The starting design is an antibody Fv modelled against a rhodanese domain-containing protein from Odontellaceae, with loops from its heavy chain (HC) and light chain (LC) gathered around a helical stretch of the target. All structures, and the direction of every change in binding, are computational predictions that no measurement has confirmed.

Target sequence: MDLSSKEEVRKAASDPRVVFIDVRSHEEVSLKSLKRPYIHAPCVVTECNRLEEEGEKLVPEKDVPIVLFCRSGRRASKAKEVLQGMGYTNIFNAGGITDLDHLFED

Starting design: VH: QVQLQQPGTELVNPGASLKMSCKTSGYTFDDYNMHWVKQTPGQGLEWIGAINPYTGAKSYSQKFKGKATLTTDTSSSTAYMQLSSLTSEDSAVYYCARSENDAMAYWGQGTSVTVSS VL: QIVLTQSPSSLAVSVGEKVTLSCKSSQSLFYSPSHKNLLAWYQQKSGRSPKLLLHWASIRASGVPDRFTGSGSGTDFTLTISSVKAEDLAVYYCQQSEVFPYTFGGGTKLEIK

The two are predicted to dock like this:
């Protein structure tokens, strides 16, 4: 599992251009979602269809910080591989939504 | 092999509370949401609610808010549902079911609850 | 609340016949971020718990025979059993997972002549 360090994630999250991408299932998002703007692009172990089909429309700039998160980091690692193959260069795997949520509390 | 084990039968008095278990094995408990479903002959299948054991997030059907409480214990890989203030209308079969791919992929055998008068 | 209407409520067929069961939703079940129709089909035999047959409208669960196929999108969905076997005697339910609360159809009882 290719988890980024908490410091890397914190630095990326503080960039005003940051893009958060939730790769969890619809059901998981329905139970709990990030309190900041995010893109929902569900992945399973073998595919990340929305990122593959719409990634360049969703995130036109290849060098903006992208913070991926899921339940624990596995699906986010798959999503990182997909985005790297599409030419994105600044991608962070934040692991789970719970750990990421602490960075944005009021 | 994924298994969800529930007590088979519970006979309870009106007004009491009942906490029923769903003990799981064969997978990582925190990786999947757990659902609870009520089945009666006249009302079919009714979704009660769901819990994410990793985050603690929950959702209930409005009909069951105040009636049902969902909890989990990761150390024992067990999900629980408590029903409060039991009446004869709560007599039913109650299932736990583990979600996967936006569906309920694995089901317990069900707990048959009878509320005696 | 999304209402799922199943038809017929019951039917009886002979072994080897093709069976088509309908599930109609009061709202679209298509979820654009995943490009999936969030509808599942379950089989429940008497005295048993439900068994998942299909998820995302048309994807068979592990171990489900290929005579069970699902089709449809949006609001109209169909479960087809291409050649019914005696063991298919059951009640069949559809269920949506597009929005909480999840809801089930009223079921279709399949009887074998």

Numbering is sequential along each chain. On the helix, target Glu27 forms hydrogen bonds with HC Asn33, His35 and Ser99 and with LC Tyr102. Target His26 meets LC Tyr31, LC Leu38 and the backbone of LC Glu98, while target Ser30 and Leu31 lie against LC Phe100. Beyond the helix, the first LC loop reaches target His40 and Glu54, and the HC reaches target Lys32 and Arg71.

The first mutant, LC p.Leu38Tyr, scores above the starting design. Both side chains at this CDR-L1 position rest against target His26, but a flat aromatic ring may suit the imidazole better than a branched leucine does. Nearby, HC Asp102 gains a hydrogen bond to the backbone of target Glu27, and LC Tyr31 loses its bond to target His26. The replacement is carried forward.

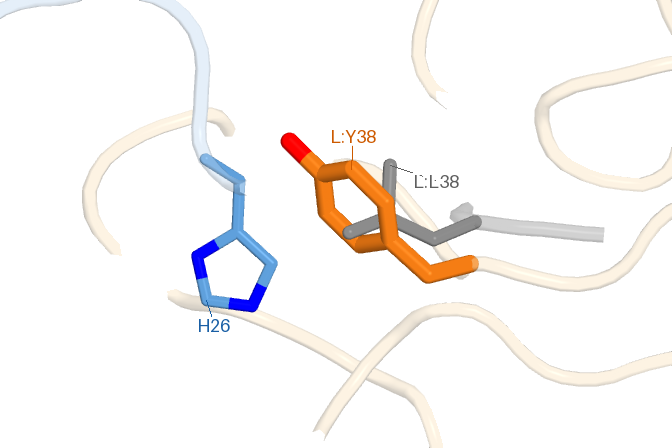
LC p.Leu38Tyr beside target His26, with the old side chain gray, the new one orange and the target blue. Only one of the repeated predictions is pictured each time, with dashes for its possible hydrogen bonds; a bond that most other predictions lack is treated as absent in the text.

LC p.Ser97His, in CDR-L3, is predicted to be neutral. Histidine, like serine, only grazes target His26. HC Asp102 gains hydrogen bonds to target Ser25 and the His26 backbone but also comes close to the like charge of target Glu27, and these effects may cancel. Serine is retained.

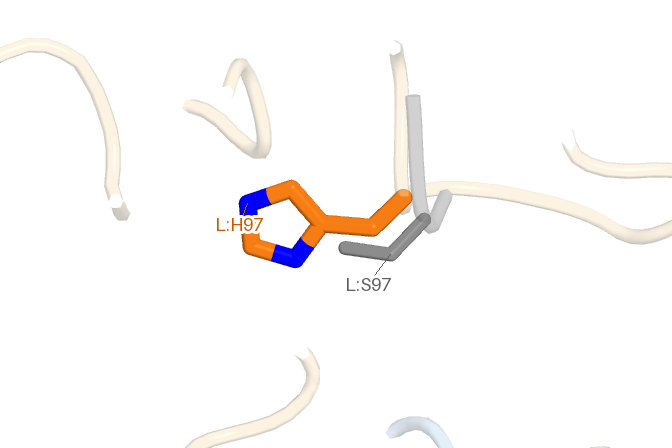
LC p.Ser97His, with no target residue near enough to be drawn.

HC p.Asp102Glu combined with LC p.Phe100Leu outperforms the best design so far in silico. Longer by a methylene, the CDR-H3 glutamate keeps the hydrogen bond to the backbone of target Glu27, adds another to that of His26, and lies against both residues. The CDR-L3 leucine covers target Ser30 and Leu31, as phenylalanine does. The glutamate's reach is a plausible explanation, although the pairing prevents crediting either replacement alone. Both are carried forward.

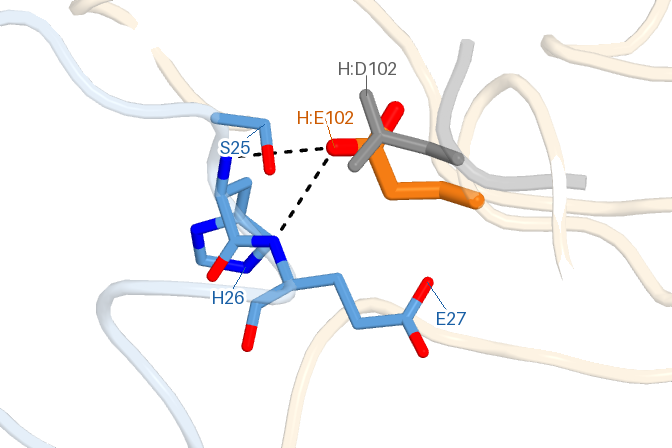
HC p.Asp102Glu with target Ser25, His26 and Glu27.

The mutant pairing LC p.Tyr31Trp with LC p.Tyr102Leu is far less likely to bind, by the model. Beforehand, LC Tyr31 contacts target His26 and His40 and hydrogen-bonds to the latter, while LC Tyr102 only brushes target Glu27. The mutant cannot be placed reliably on the target, so its contacts are unknown. A bulkier ring without a hydroxyl may fit poorly against the histidines, but the leucine could also contribute. Neither replacement is kept.

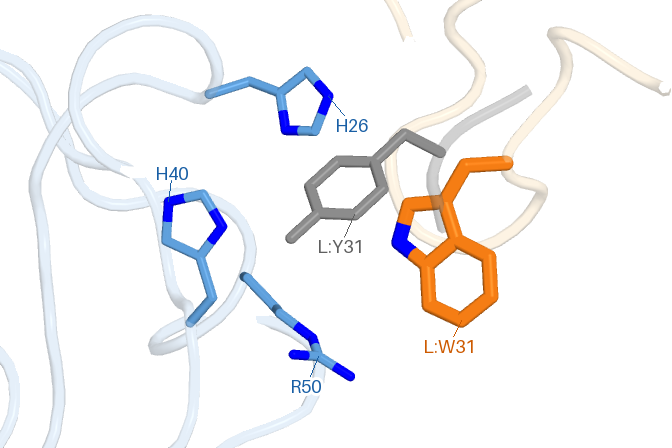
LC p.Tyr31Trp laid onto the earlier design's pose, with target His26, His40 and Arg50.

LC p.Pro33Gln together with LC p.Glu98His scores below the best design so far. The CDR-L1 glutamine preserves proline's contact with target Arg50 and adds a hydrogen bond to it. In CDR-L3, the histidine keeps its backbone bond to target His26 and forms a further one. Hydrogen bonds also appear from HC Glu102 to target Ser25 and from LC His35 to target Glu54, while LC Leu100 loses contact with target Leu31. These mostly favorable contacts do not explain the decline; one possibility is that proline's rigidity helps shape the loop. The pair is discarded.

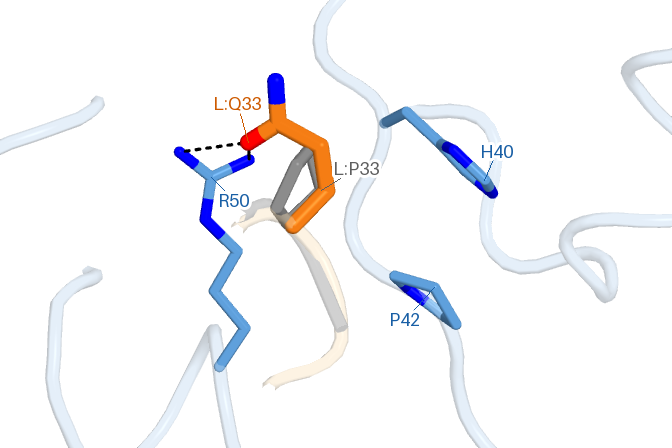
LC p.Pro33Gln with target His40, Pro42 and Arg50.

HC p.Asn52Lys is predicted to be strongly deleterious. In the best design so far, this CDR-H2 asparagine makes only marginal contact with target Leu31, whereas lysine forms a salt bridge with target Glu28. The new contact does not account for the result, though a long, charged side chain may be costly to accommodate here. Asparagine stays.

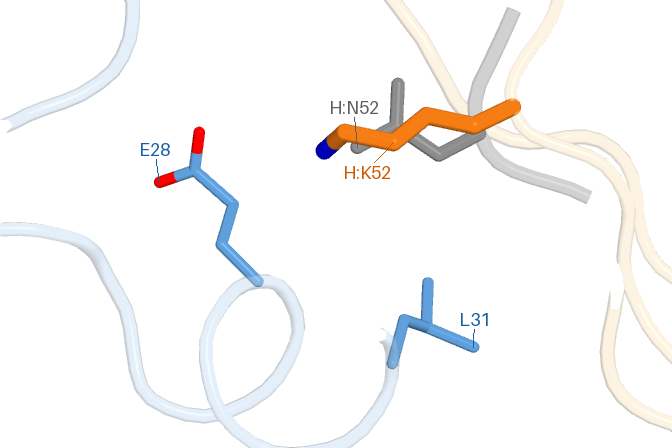
HC p.Asn52Lys with target Glu28 and Leu31.

LC p.Tyr31Phe underperforms by a wide margin in silico. The ring still lies against target His26 and His40, but removing the hydroxyl eliminates the hydrogen bond to His40. Packing is also lost between HC Glu102 and target Glu27, and between LC Leu100 and target Leu31. Because the two side chains differ only by the hydroxyl, that group appears important, perhaps for holding the surrounding interface in register. The replacement is not adopted.

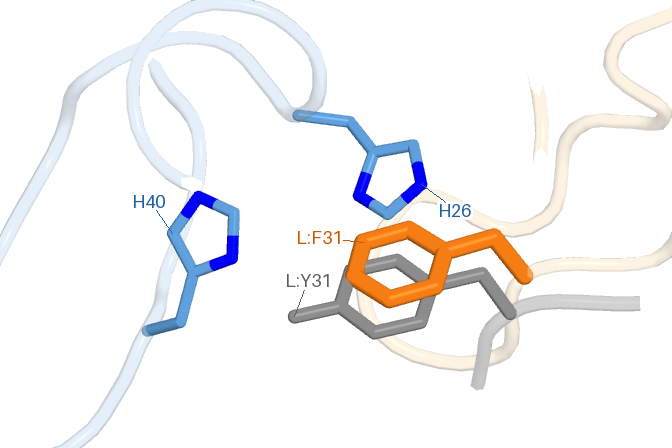
LC p.Tyr31Phe with target His26 and His40.

HC p.Glu102Tyr scores far below the best design so far. Glutamate fits against target His26 and Glu27 and bonds to their backbone, whereas the tyrosine mutant yields no dependable binding geometry. Since aspartate also bonds to the backbone here, the site probably suits a carboxylate better than a large, neutral ring. Glutamate is retained.

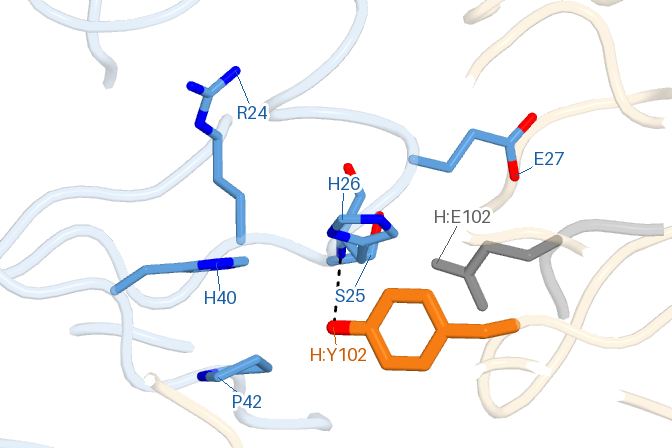
HC p.Glu102Tyr with target Arg24, Ser25, His26, Glu27, His40 and Pro42.

With LC p.Tyr31Ser, the design is less likely to bind, by the model. Serine scarcely reaches target His26 and gives up both the packing and the hydrogen bond at target His40. The backbone of LC Ser97 gains a bond to target His26, and LC Leu100 parts from target Leu31. A hydroxyl thus seems insufficient without a ring to position it. The penalty is smaller than for phenylalanine, possibly because the new backbone bond partly compensates, but tyrosine stays.

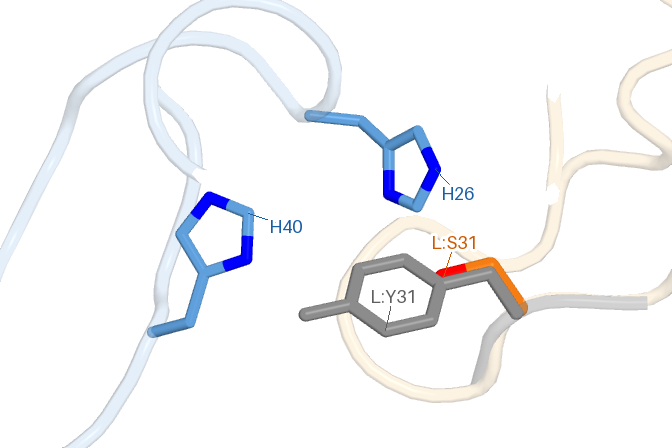
LC p.Tyr31Ser with target His26 and His40.

LC p.Glu98Asn is predicted to be beneficial. Glutamate bonds to target His26 only through its backbone; the shorter, neutral asparagine keeps that bond and adds another to the same histidine. HC Glu102 gains contact with target Ser25, while LC Leu100 loses contact with target Leu31. The extra bond may help, although histidine at this position also forms one in a lower-scoring mutant, where its effect cannot be separated from that of LC p.Pro33Gln. Asparagine is carried forward.

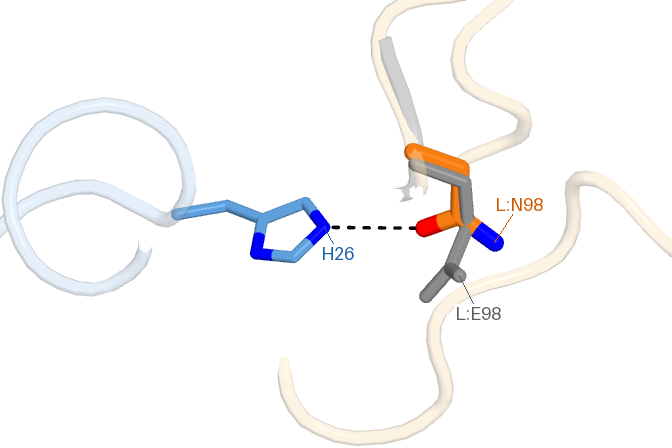
LC p.Glu98Asn with target His26.

LC p.Tyr38Trp falls far below the best design so far in silico. Tyrosine sits against target His26, but no trustworthy arrangement emerges for tryptophan. Taken with the leucine of the starting design, this suggests a space that rewards a single aromatic ring and cannot accept the larger indole. Tyrosine is kept.

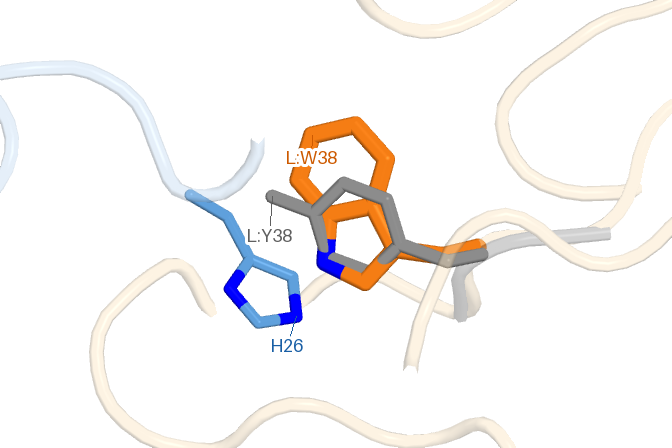
LC p.Tyr38Trp superimposed on the earlier design's pose, with target His26.

By the model, HC p.Asn33Arg makes binding much less likely. The CDR-H1 asparagine lies against target Glu27 and hydrogen-bonds to it, whereas the mutant's position on the target is uncertain. Arginine complements glutamate in charge, but it is probably too long for a site where compact polar groups already surround the carboxylate. The replacement is dropped.

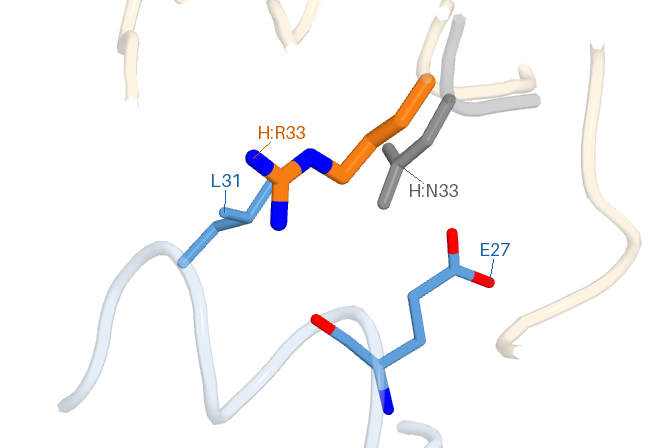
HC p.Asn33Arg laid onto the earlier design's pose, with target Glu27 and Leu31.

LC p.Ser97Gly scores about level with the best design so far. Neither residue makes more than glancing contact with target His26. LC Leu100 regains target Leu31 and LC Tyr102 recovers its packing and hydrogen bond at target Glu27, while HC Glu102 loses contact with target Ser25. Glycine, serine and histidine all fare similarly, consistent with a side chain that contributes little. Serine remains.

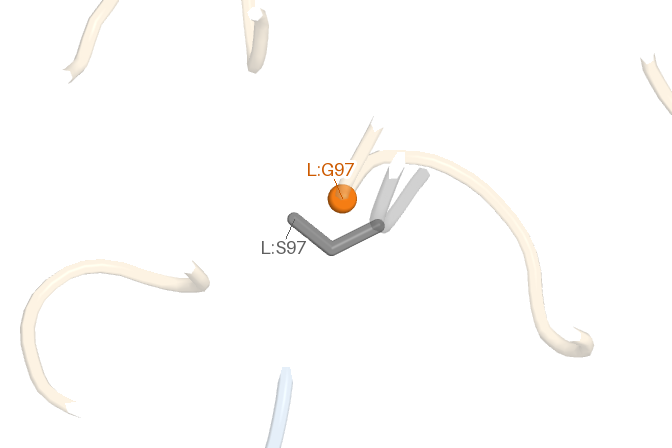
LC p.Ser97Gly, with no target residue within drawing distance.

The combination of HC p.Asp30Thr and LC p.Pro33Asp is predicted to be strongly deleterious. HC position 30 stays at the fringe of target Arg71. The new LC aspartate keeps proline's contacts with target His40 and Arg50 and adds a salt bridge to Arg50, and the backbone of HC Asp31 gains a hydrogen bond to target Arg71. The contacts leave the outcome unexplained. Both mutants lacking LC Pro33 score lower, which hints at a structural role, but each carries a second replacement. Neither change is kept.

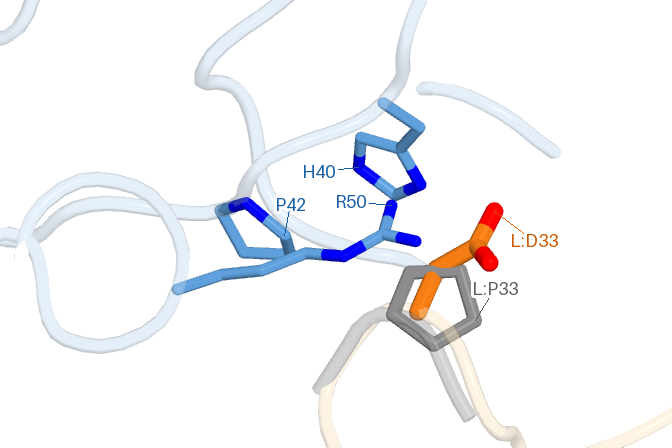
LC p.Pro33Asp with target His40, Pro42 and Arg50.

HC p.Ala50Ser with LC p.Tyr102Arg greatly underperforms in silico. Before replacement, the CDR-H2 alanine touches target Leu31 and the CDR-L3 tyrosine skims target Glu27 and Ser30; afterward, the complex cannot be modelled with confidence. A polar hydroxyl beside leucine or a long cation within the interface could each be unfavorable, and this mutant does not distinguish them. Both are set aside.

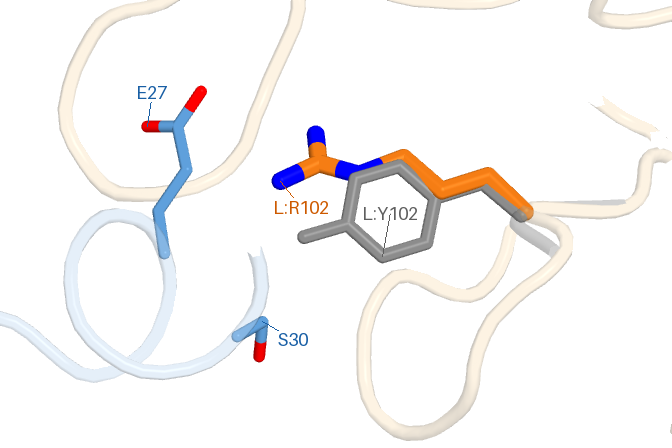
LC p.Tyr102Arg superimposed on the earlier design's pose, with target Glu27 and Ser30.

HC p.Asp31Pro, in CDR-H1, is predicted to be neutral. A salt bridge with target Arg71 gives way to packing against the same residue. HC Asn33 loses its contacts with target Glu27, and HC His35 loses its hydrogen bond there. Why these losses carry no clear penalty is not evident from the contacts. Aspartate is retained.

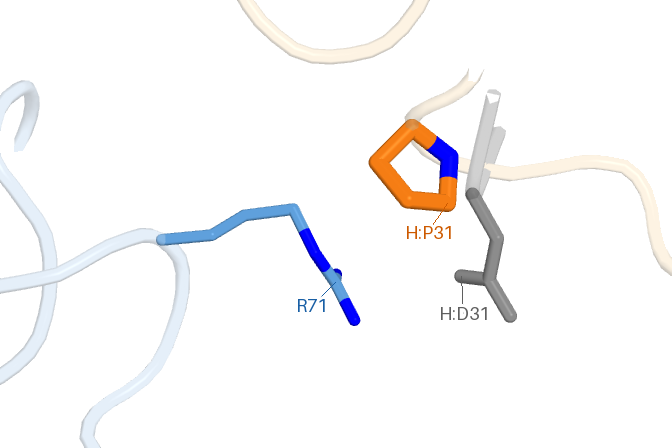
HC p.Asp31Pro with target Arg71.

The best design overall carries HC p.Asp102Glu with LC p.Leu38Tyr, p.Glu98Asn and p.Phe100Leu. It scores far above the starting design, and its interface is predicted with confidence.

Final design: VH: QVQLQQPGTELVNPGASLKMSCKTSGYTFDDYNMHWVKQTPGQGLEWIGAINPYTGAKSYSQKFKGKATLTTDTSSSTAYMQLSSLTSEDSAVYYCARSENEAMAYWGQGTSVTVSS VL: QIVLTQSPSSLAVSVGEKVTLSCKSSQSLFYSPSHKNYLAWYQQKSGRSPKLLLHWASIRASGVPDRFTGSGSGTDFTLTISSVKAEDLAVYYCQQSNVLPYTFGGGTKLEIK

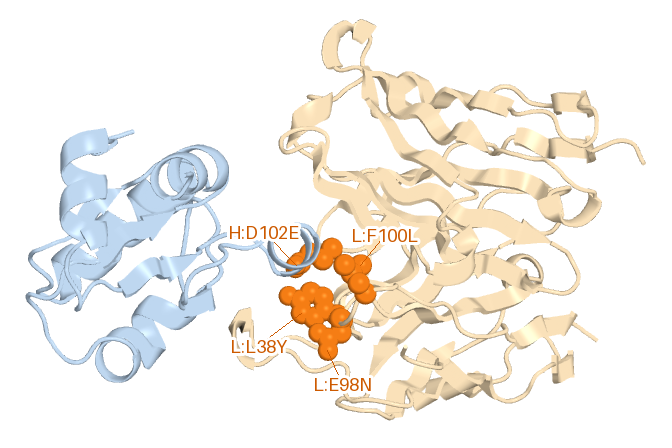
The whole final complex, with the target pale blue, the binder pale orange and side chains that differ from the start as orange spheres.

The predictions favor a binder that closely surrounds target His26 and Glu27. Around His26, they prefer tyrosine at LC 38, a small amide at LC 98, and tyrosine at LC 31, whose hydroxyl reaches target His40. Glutamate at HC 102, adopted together with leucine at LC 100, engages the target backbone, while the compact polar HC Asn33, His35 and Ser99 bond to target Glu27. Small residues at HC 50, 55 and 57 cover target Leu31 and Lys32, and HC Asp31 and Tyr54 meet target Arg71. LC 97 tolerates glycine or histidine, and HC 31 tolerates proline.

The predictions disfavor removing the hydroxyl or ring of LC Tyr31, placing tryptophan at LC 38 or tyrosine at HC 102, and introducing long cations at HC 33 or 52. On the weaker evidence of paired replacements, LC Pro33 and Tyr102 are also best preserved. An added salt bridge or hydrogen bond does not by itself improve predicted binding; the side chain that makes it apparently must also suit the size and shape of its site.